Engineer: The target is thiamine phosphate synthase from an Acidobacteriota bacterium.

Target sequence: MEESQDWESRTWFWEVGKLRIFATISERRNLTAPFWYGISARSFFPGLDPFQYLEALFRTNAQIIQWREKDLPAEVLRPLVRFGSERAVETGKIFLINSATWAALLESADGVHLTSTGSVTEAVRARRQSGRGEFLIGKSVHSVDEAIGAAAEGADYLLLGPVFDPLSKERQMAPIGVDALRSAVQQLQVPIFALGGIDRTNAELVLETGVAGVAGISWVKEEIEARMR

Starting minibinder: MTKEELKKELKETFEELKELKKELSELKEDEEIKMSKKLIDLLMESDIEDISDKHLKMLSFTKRNAENIRDNAKKFIKERKKEE

Predicted complex (target, then binder):
């Protein structure tokens, strides 16, 4: 009995599943780092209805897909989330819904992604009430301090950015740089995904920091455009 | 388990949830009781009739969610009644 930790503590830790939900899901689905995290922006494809666009996203090389569209009423969103959750089961991809925690829970998406103003503690409470043991709660953060706070509240992963100046013309925040990524990775045990201004010329520099992967809109958009030709 | 067997079990759980919602409404309301009632309402709005046969796993997930919500509601009601 001299070398092992408390057997009961180890069993309890695994049964609670706290800091390992992302690893558990990704390992079960044979997804490996670095993860390519695609974020929707359906305004780029006005000729596709939401179901057609979501199908197009699932056909890309993204391993993780976030549906980030806030204009859909509940009677459209819930069937759409169900459709996406079915695609996630078929493809082995991780499917996340921006902000709509109840739709994600009830239609069996893999998790919710919260904006910087979203409440992690409320999402944790909702997950508990639903009885879902493996439901990801992610959050957008813009500094190492915000990342530490969100992880302490129970986020299972974080999107941290913008790392560089955004590729879009709408620059709302100063870039945080790769040193912020490196700092967050060193201080936190949850996966960190880098977002903002990342392309082929800087992706290796970003991955060198030890982030779990790269999130983005533009490369997913470009892949869909290429397939539509 | 067949699609029809899953639907039948899910509808039975929905009937249980309706009764539990009535019990929740008899307790002194707080934010957790509001959340539990809202969750039951939203779950029962699920469309279970048009699910494709080849996607039976999603119906199975909905059934599991319903059972978890039912069991949590029963536990929650029992605890609140002890406080009275």

Analyst: Every structure and binding effect here is a computed estimate, with nothing measured.

Engineer: What's the verdict on L42F/I69V?

Analyst: Unfavourable, with weaker predicted binding. Binder Leu42 rests against target Trp102 and Leu106, and binder Ile69 against target Ser130. Enlarging one and shortening the other may spoil the fit, but the candidate has no reliable pose to confirm that.

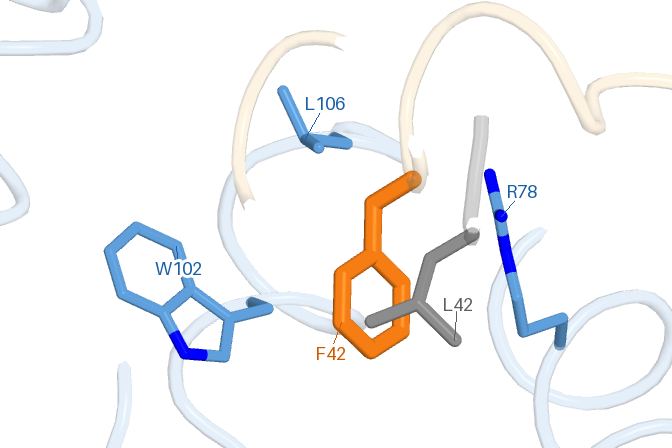
L42F beside target Arg78, Trp102 and Leu106, with the old side chain gray, the new one orange and target residues blue. Dashes in these pictures mark polar contacts in a single prediction; only those that persist from model to model count as bonds in the text.

Engineer: What would you expect L42K/S46K to do to binding?

Analyst: Probably weaken it greatly. Its placement is uncertain, but the swaps replace a hydrophobic contact and a serine that hydrogen-bonds to target Arg78. Two lysines near that arginine could be repelled.

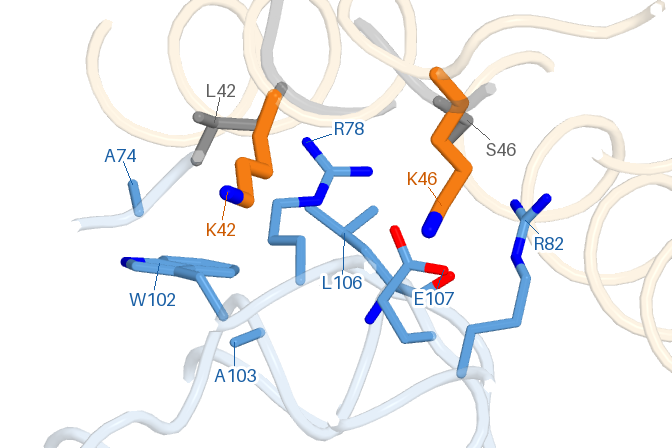
L42K/S46K laid onto the earlier pose, near target Arg78, Arg82, Trp102 and Leu106.

Engineer: Tell me if E45I/I51F/I69V compromises binding.

Analyst: Yes, severely, in the prediction. Binder Glu45 and Ile51 only graze target Arg78 and Arg82 respectively, while binder Ile69 meets target Ser130. No dependable pose emerges, so the contacts leave the loss unexplained.

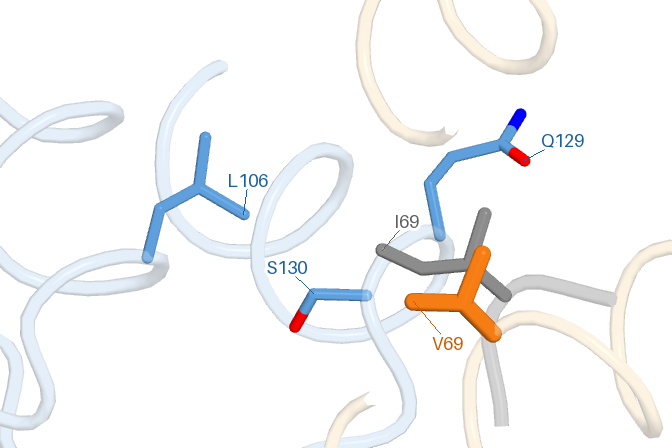
I69V near target Leu106, Gln129 and Ser130.

Engineer: Is binding lower or higher after E32D/M58A?

Analyst: Much higher, as modelled, and this becomes the working design. Binder Glu32 hardly reaches target Gln129, whereas Asp32 forms salt bridges with target Arg125 and Arg128. Binder Met58 lies against target Ser85 and Glu86; the smaller alanine meets target Arg82 and makes a backbone hydrogen bond to Glu86. Better charge pairing, a closer fit or both could be responsible.

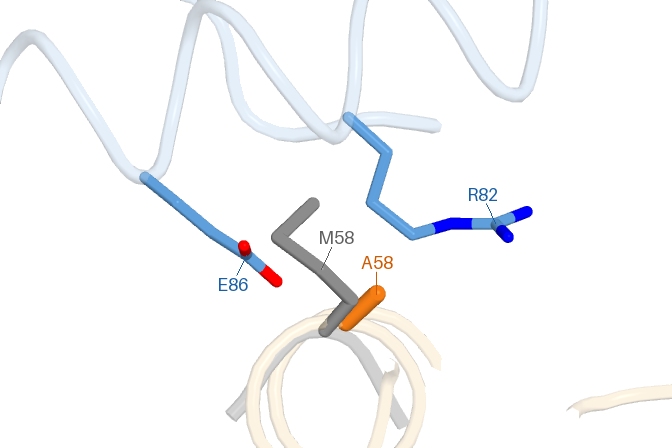
M58A near target Arg82 and Glu86, with the old binder laid onto the new pose.

Engineer: Does N72S/F76H improve recognition of the target?

Analyst: No, predicted recognition worsens sharply. Binder Asn72 hydrogen-bonds to the target backbone at Arg128 and Gln129. Serine loses those bonds, perhaps because it is too short. Binder His76 gains a hydrogen bond to Gln129, which phenylalanine only brushes, but apparently cannot compensate.

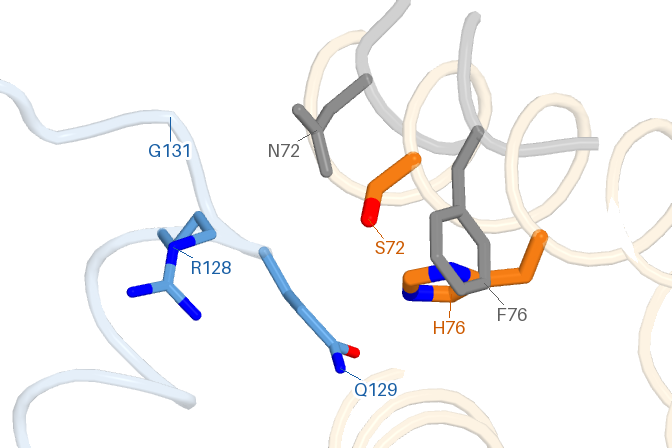
N72S/F76H beside target Arg128, Gln129 and Gly131.

Engineer: Does the D32E/M35V/F61R candidate hold the target more tightly?

Analyst: Yes, according to the prediction, and it becomes the working design. Binder Glu32 keeps both salt bridges and adds a hydrogen bond to target Gln129. Binder Val35 retains methionine's contacts and adds target Trp102. Binder Phe61 sits against target Ser85, Glu86 and Ser108, whereas arginine forms a salt bridge with Glu86, plausibly suiting that acidic spot better.

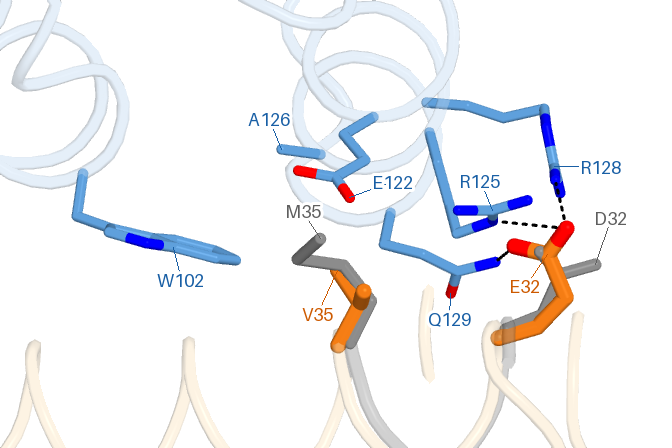
D32E/M35V near target Trp102, Arg125, Arg128 and Gln129.

Engineer: What's the verdict on E32D/V35M?

Analyst: Favourable: predicted binding improves, making this the working design. Binder Asp32 bridges only to target Arg125, and binder Met35 covers target Arg125, Ala126 and Gln129 without reaching Trp102. These reduced contacts don't explain the gain. However, the candidate differs from the E32D/M58A design only by F61R, which isolates that swap as a predicted benefit.

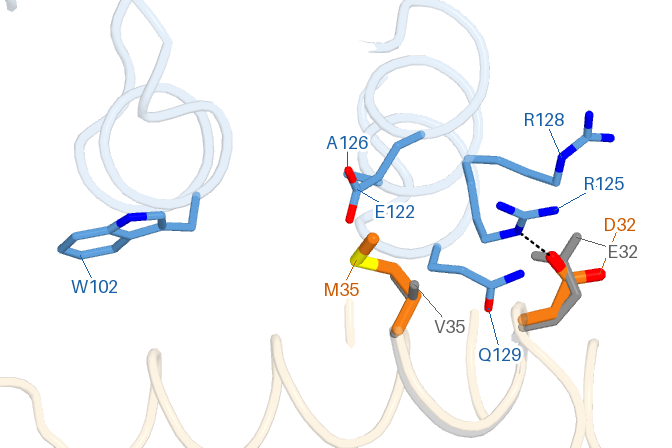
E32D/V35M near target Trp102, Arg125, Ala126 and Gln129.

Engineer: What do you expect from E45L/N72M?

Analyst: Weaker predicted binding. Binder position 45 skims target Arg78 either way. Binder Met72 still touches target Gln129 but lacks the amide that bonds to the target backbone, a likely cost. The salt bridge from binder Asp50 to target Arg82 also disappears.

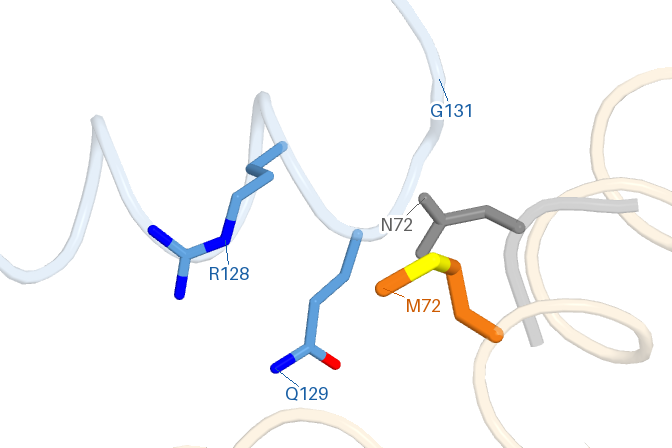
N72M beside target Arg128, Gln129 and Gly131.

Engineer: Tell me if M35Y/I51V/N72D compromises binding.

Analyst: Yes, the expected loss is large, and no trustworthy pose remains. Tyrosine may crowd the space by target Ala126, valine may fall short of target Arg82, and aspartate cannot donate hydrogen bonds as binder Asn72 can. Their effects can't be separated.

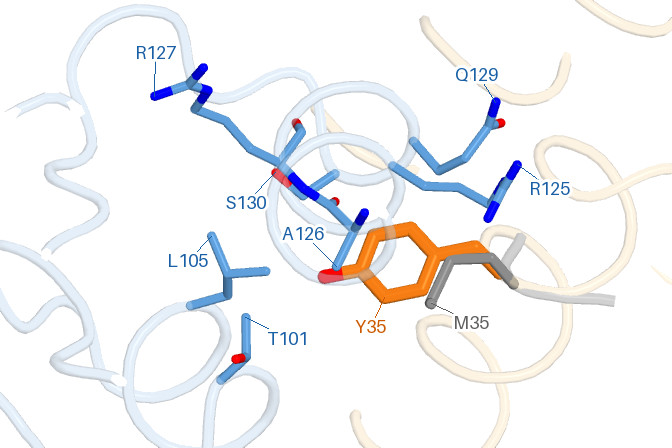
M35Y laid onto the earlier pose, near target Arg125, Ala126 and Gln129.

Engineer: Is binding lower or higher after D32E/E45D/N68L?

Analyst: Far lower, as computed. The salt bridge from binder position 32 moves from target Arg125 to Arg128, while binder position 45 stays peripheral. Binder Asn68 nestles against target Gly131, but leucine makes only glancing contact, perhaps fitting that loop poorly.

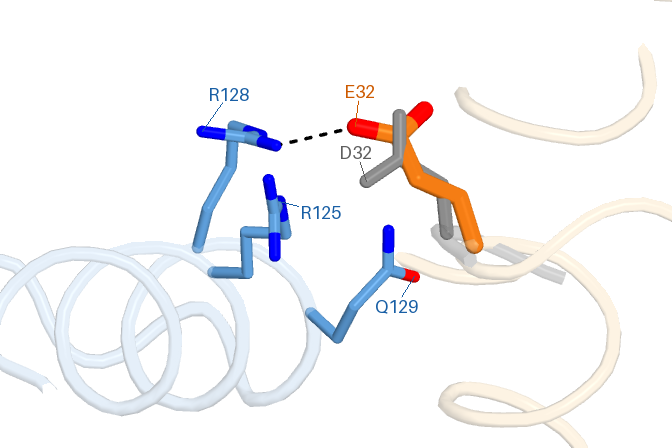
D32E beside target Arg125, Arg128 and Gln129.

Engineer: Does E31R/L43H/I51V improve recognition?

Analyst: No, modelled recognition is much worse. In the working design, binder Glu31, Leu43 and Ile51 contact target Arg125, Leu106 and Arg82 respectively. The new arginine could repel Arg125, and histidine is a more polar partner for Leu106. Without a credible pose, both explanations are tentative.

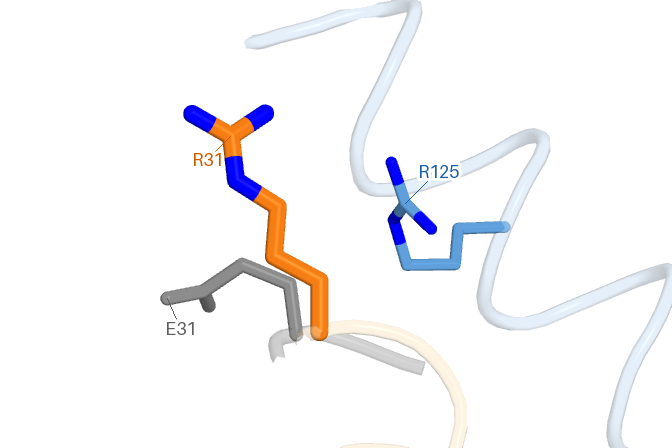
E31R beside target Arg125.

Engineer: Does the I51V/R61G candidate hold on more tightly?

Analyst: Seemingly not; its predicted grip loosens greatly. Binder Val51 loses isoleucine's contact with target Arg82, and binder Asp50 loses its bridge there. Glycine gives up the salt bridge to target Glu86 and may also destabilise the binder's fourth helix.

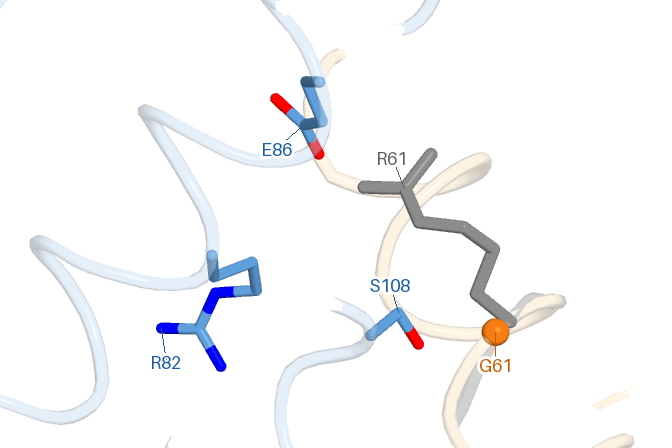
R61G near target Arg82, Glu86 and Ser108.

Engineer: What's the verdict on D32S/I51Y?

Analyst: Unfavourable, with much weaker predicted binding. Binder Ser32 has no charge to pair with target Arg125. Binder Tyr51 keeps the contact with target Arg82 and adds a hydrogen bond, but binder Asp50 no longer bridges to it. Losing charge pairs at both arginines probably outweighs the new bond.

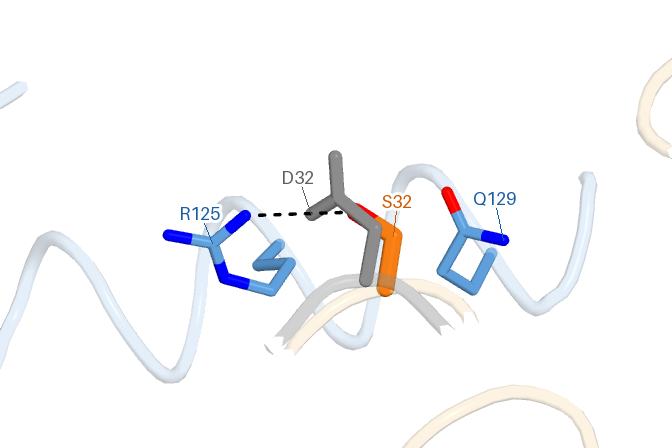
D32S beside target Arg125 and Gln129.

Engineer: How would you expect I51W/N68H to affect binding?

Analyst: I'd expect it to weaken considerably. Binder Trp51 still meets target Arg82, and binder His68 adds target Ser130 to the Gly131 contact. Yet binder Asp50 and Arg61 both lose their salt bridges, suggesting that the larger rings shift the interface.

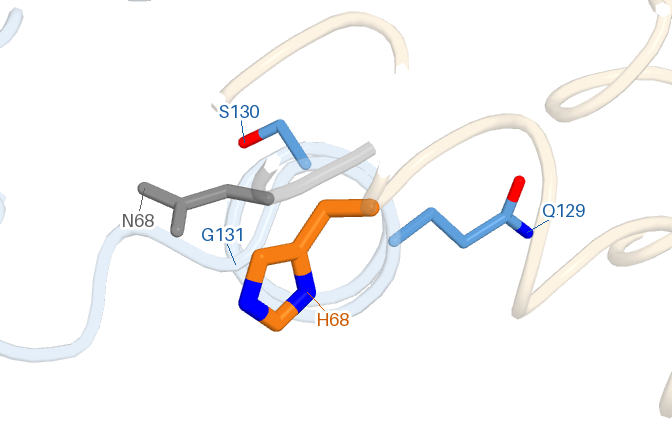
N68H beside target Gln129, Ser130 and Gly131.

Engineer: Tell me if M35E/I69T compromises binding.

Analyst: Yes, predicted binding drops steeply. The swaps put a charge where binder Met35 covers target Ala126, and a smaller, polar residue where binder Ile69 meets target Ser130. Lost hydrophobic packing is a plausible cause, though the new pose is unresolved.

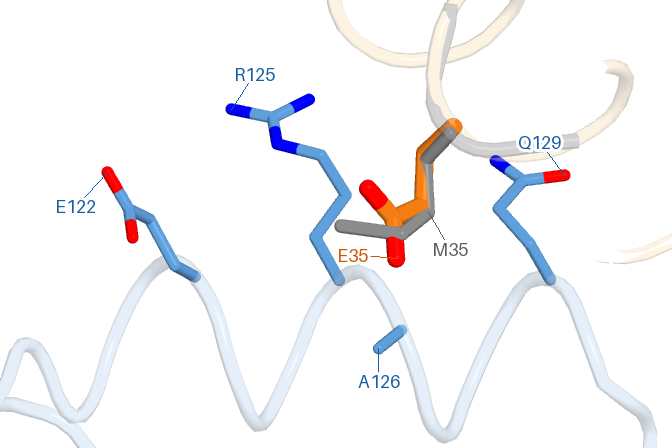
M35E near target Glu122, Arg125, Ala126 and Gln129.

Engineer: Is binding lower or higher after S36L/D47Y/H55E?

Analyst: Much lower, in the prediction. Binder positions 36 and 47 have little or no target contact before or after. Binder His55 leans on target Glu86, and glutamate loses that contact, possibly through repulsion between the acids. Binder Asp50 and Ile51 also let go of target Arg82.

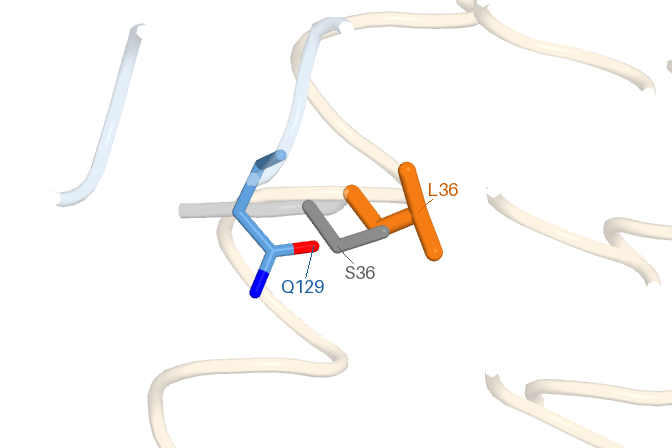
S36L beside target Gln129.

Engineer: Which design comes out best overall?

Analyst: The working design carrying E32D/M58A/F61R relative to the start. It is predicted to bind far better, with a confidently modelled interface.

Its sequence: MTKEELKKELKETFEELKELKKELSELKEDEDIKMSKKLIDLLMESDIEDISDKHLKALSRTKRNAENIRDNAKKFIKERKKEE

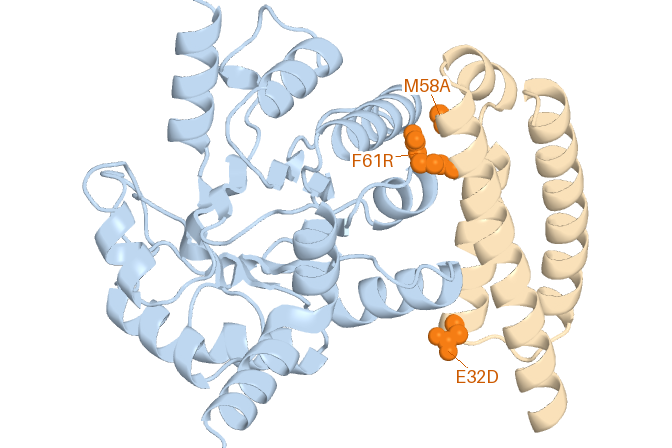
The final complex, with the target pale blue, the binder pale orange and the E32D/M58A/F61R side chains as orange spheres.

Engineer: What does this target want from a binder?

Analyst: The predictions favour complementary charges around a hydrophobic centre. Binder Asp32 and Asp50 pair with target Arg125 and Arg82, and binder Arg61 with target Glu86. Between them, binder Met35, Leu39, Leu42, Leu43 and Ile69 supply nonpolar side chains for target Trp102, Leu106 and the helix from Arg125 to Ser130. The preferred binder also has a small Ala58 and a medium-sized Ile51 beside target Arg82, and asparagines at binder positions 65 and 72 to bond with the target backbone.

The predictions disfavour charges or bulkier rings in that centre, like charges facing target Arg78, Arg125 or Glu86, and replacing binder Ile51, Asn68 or Asn72. Only F61R is isolated by a comparison, so the other preferences are inferred from contacts and grouped swaps.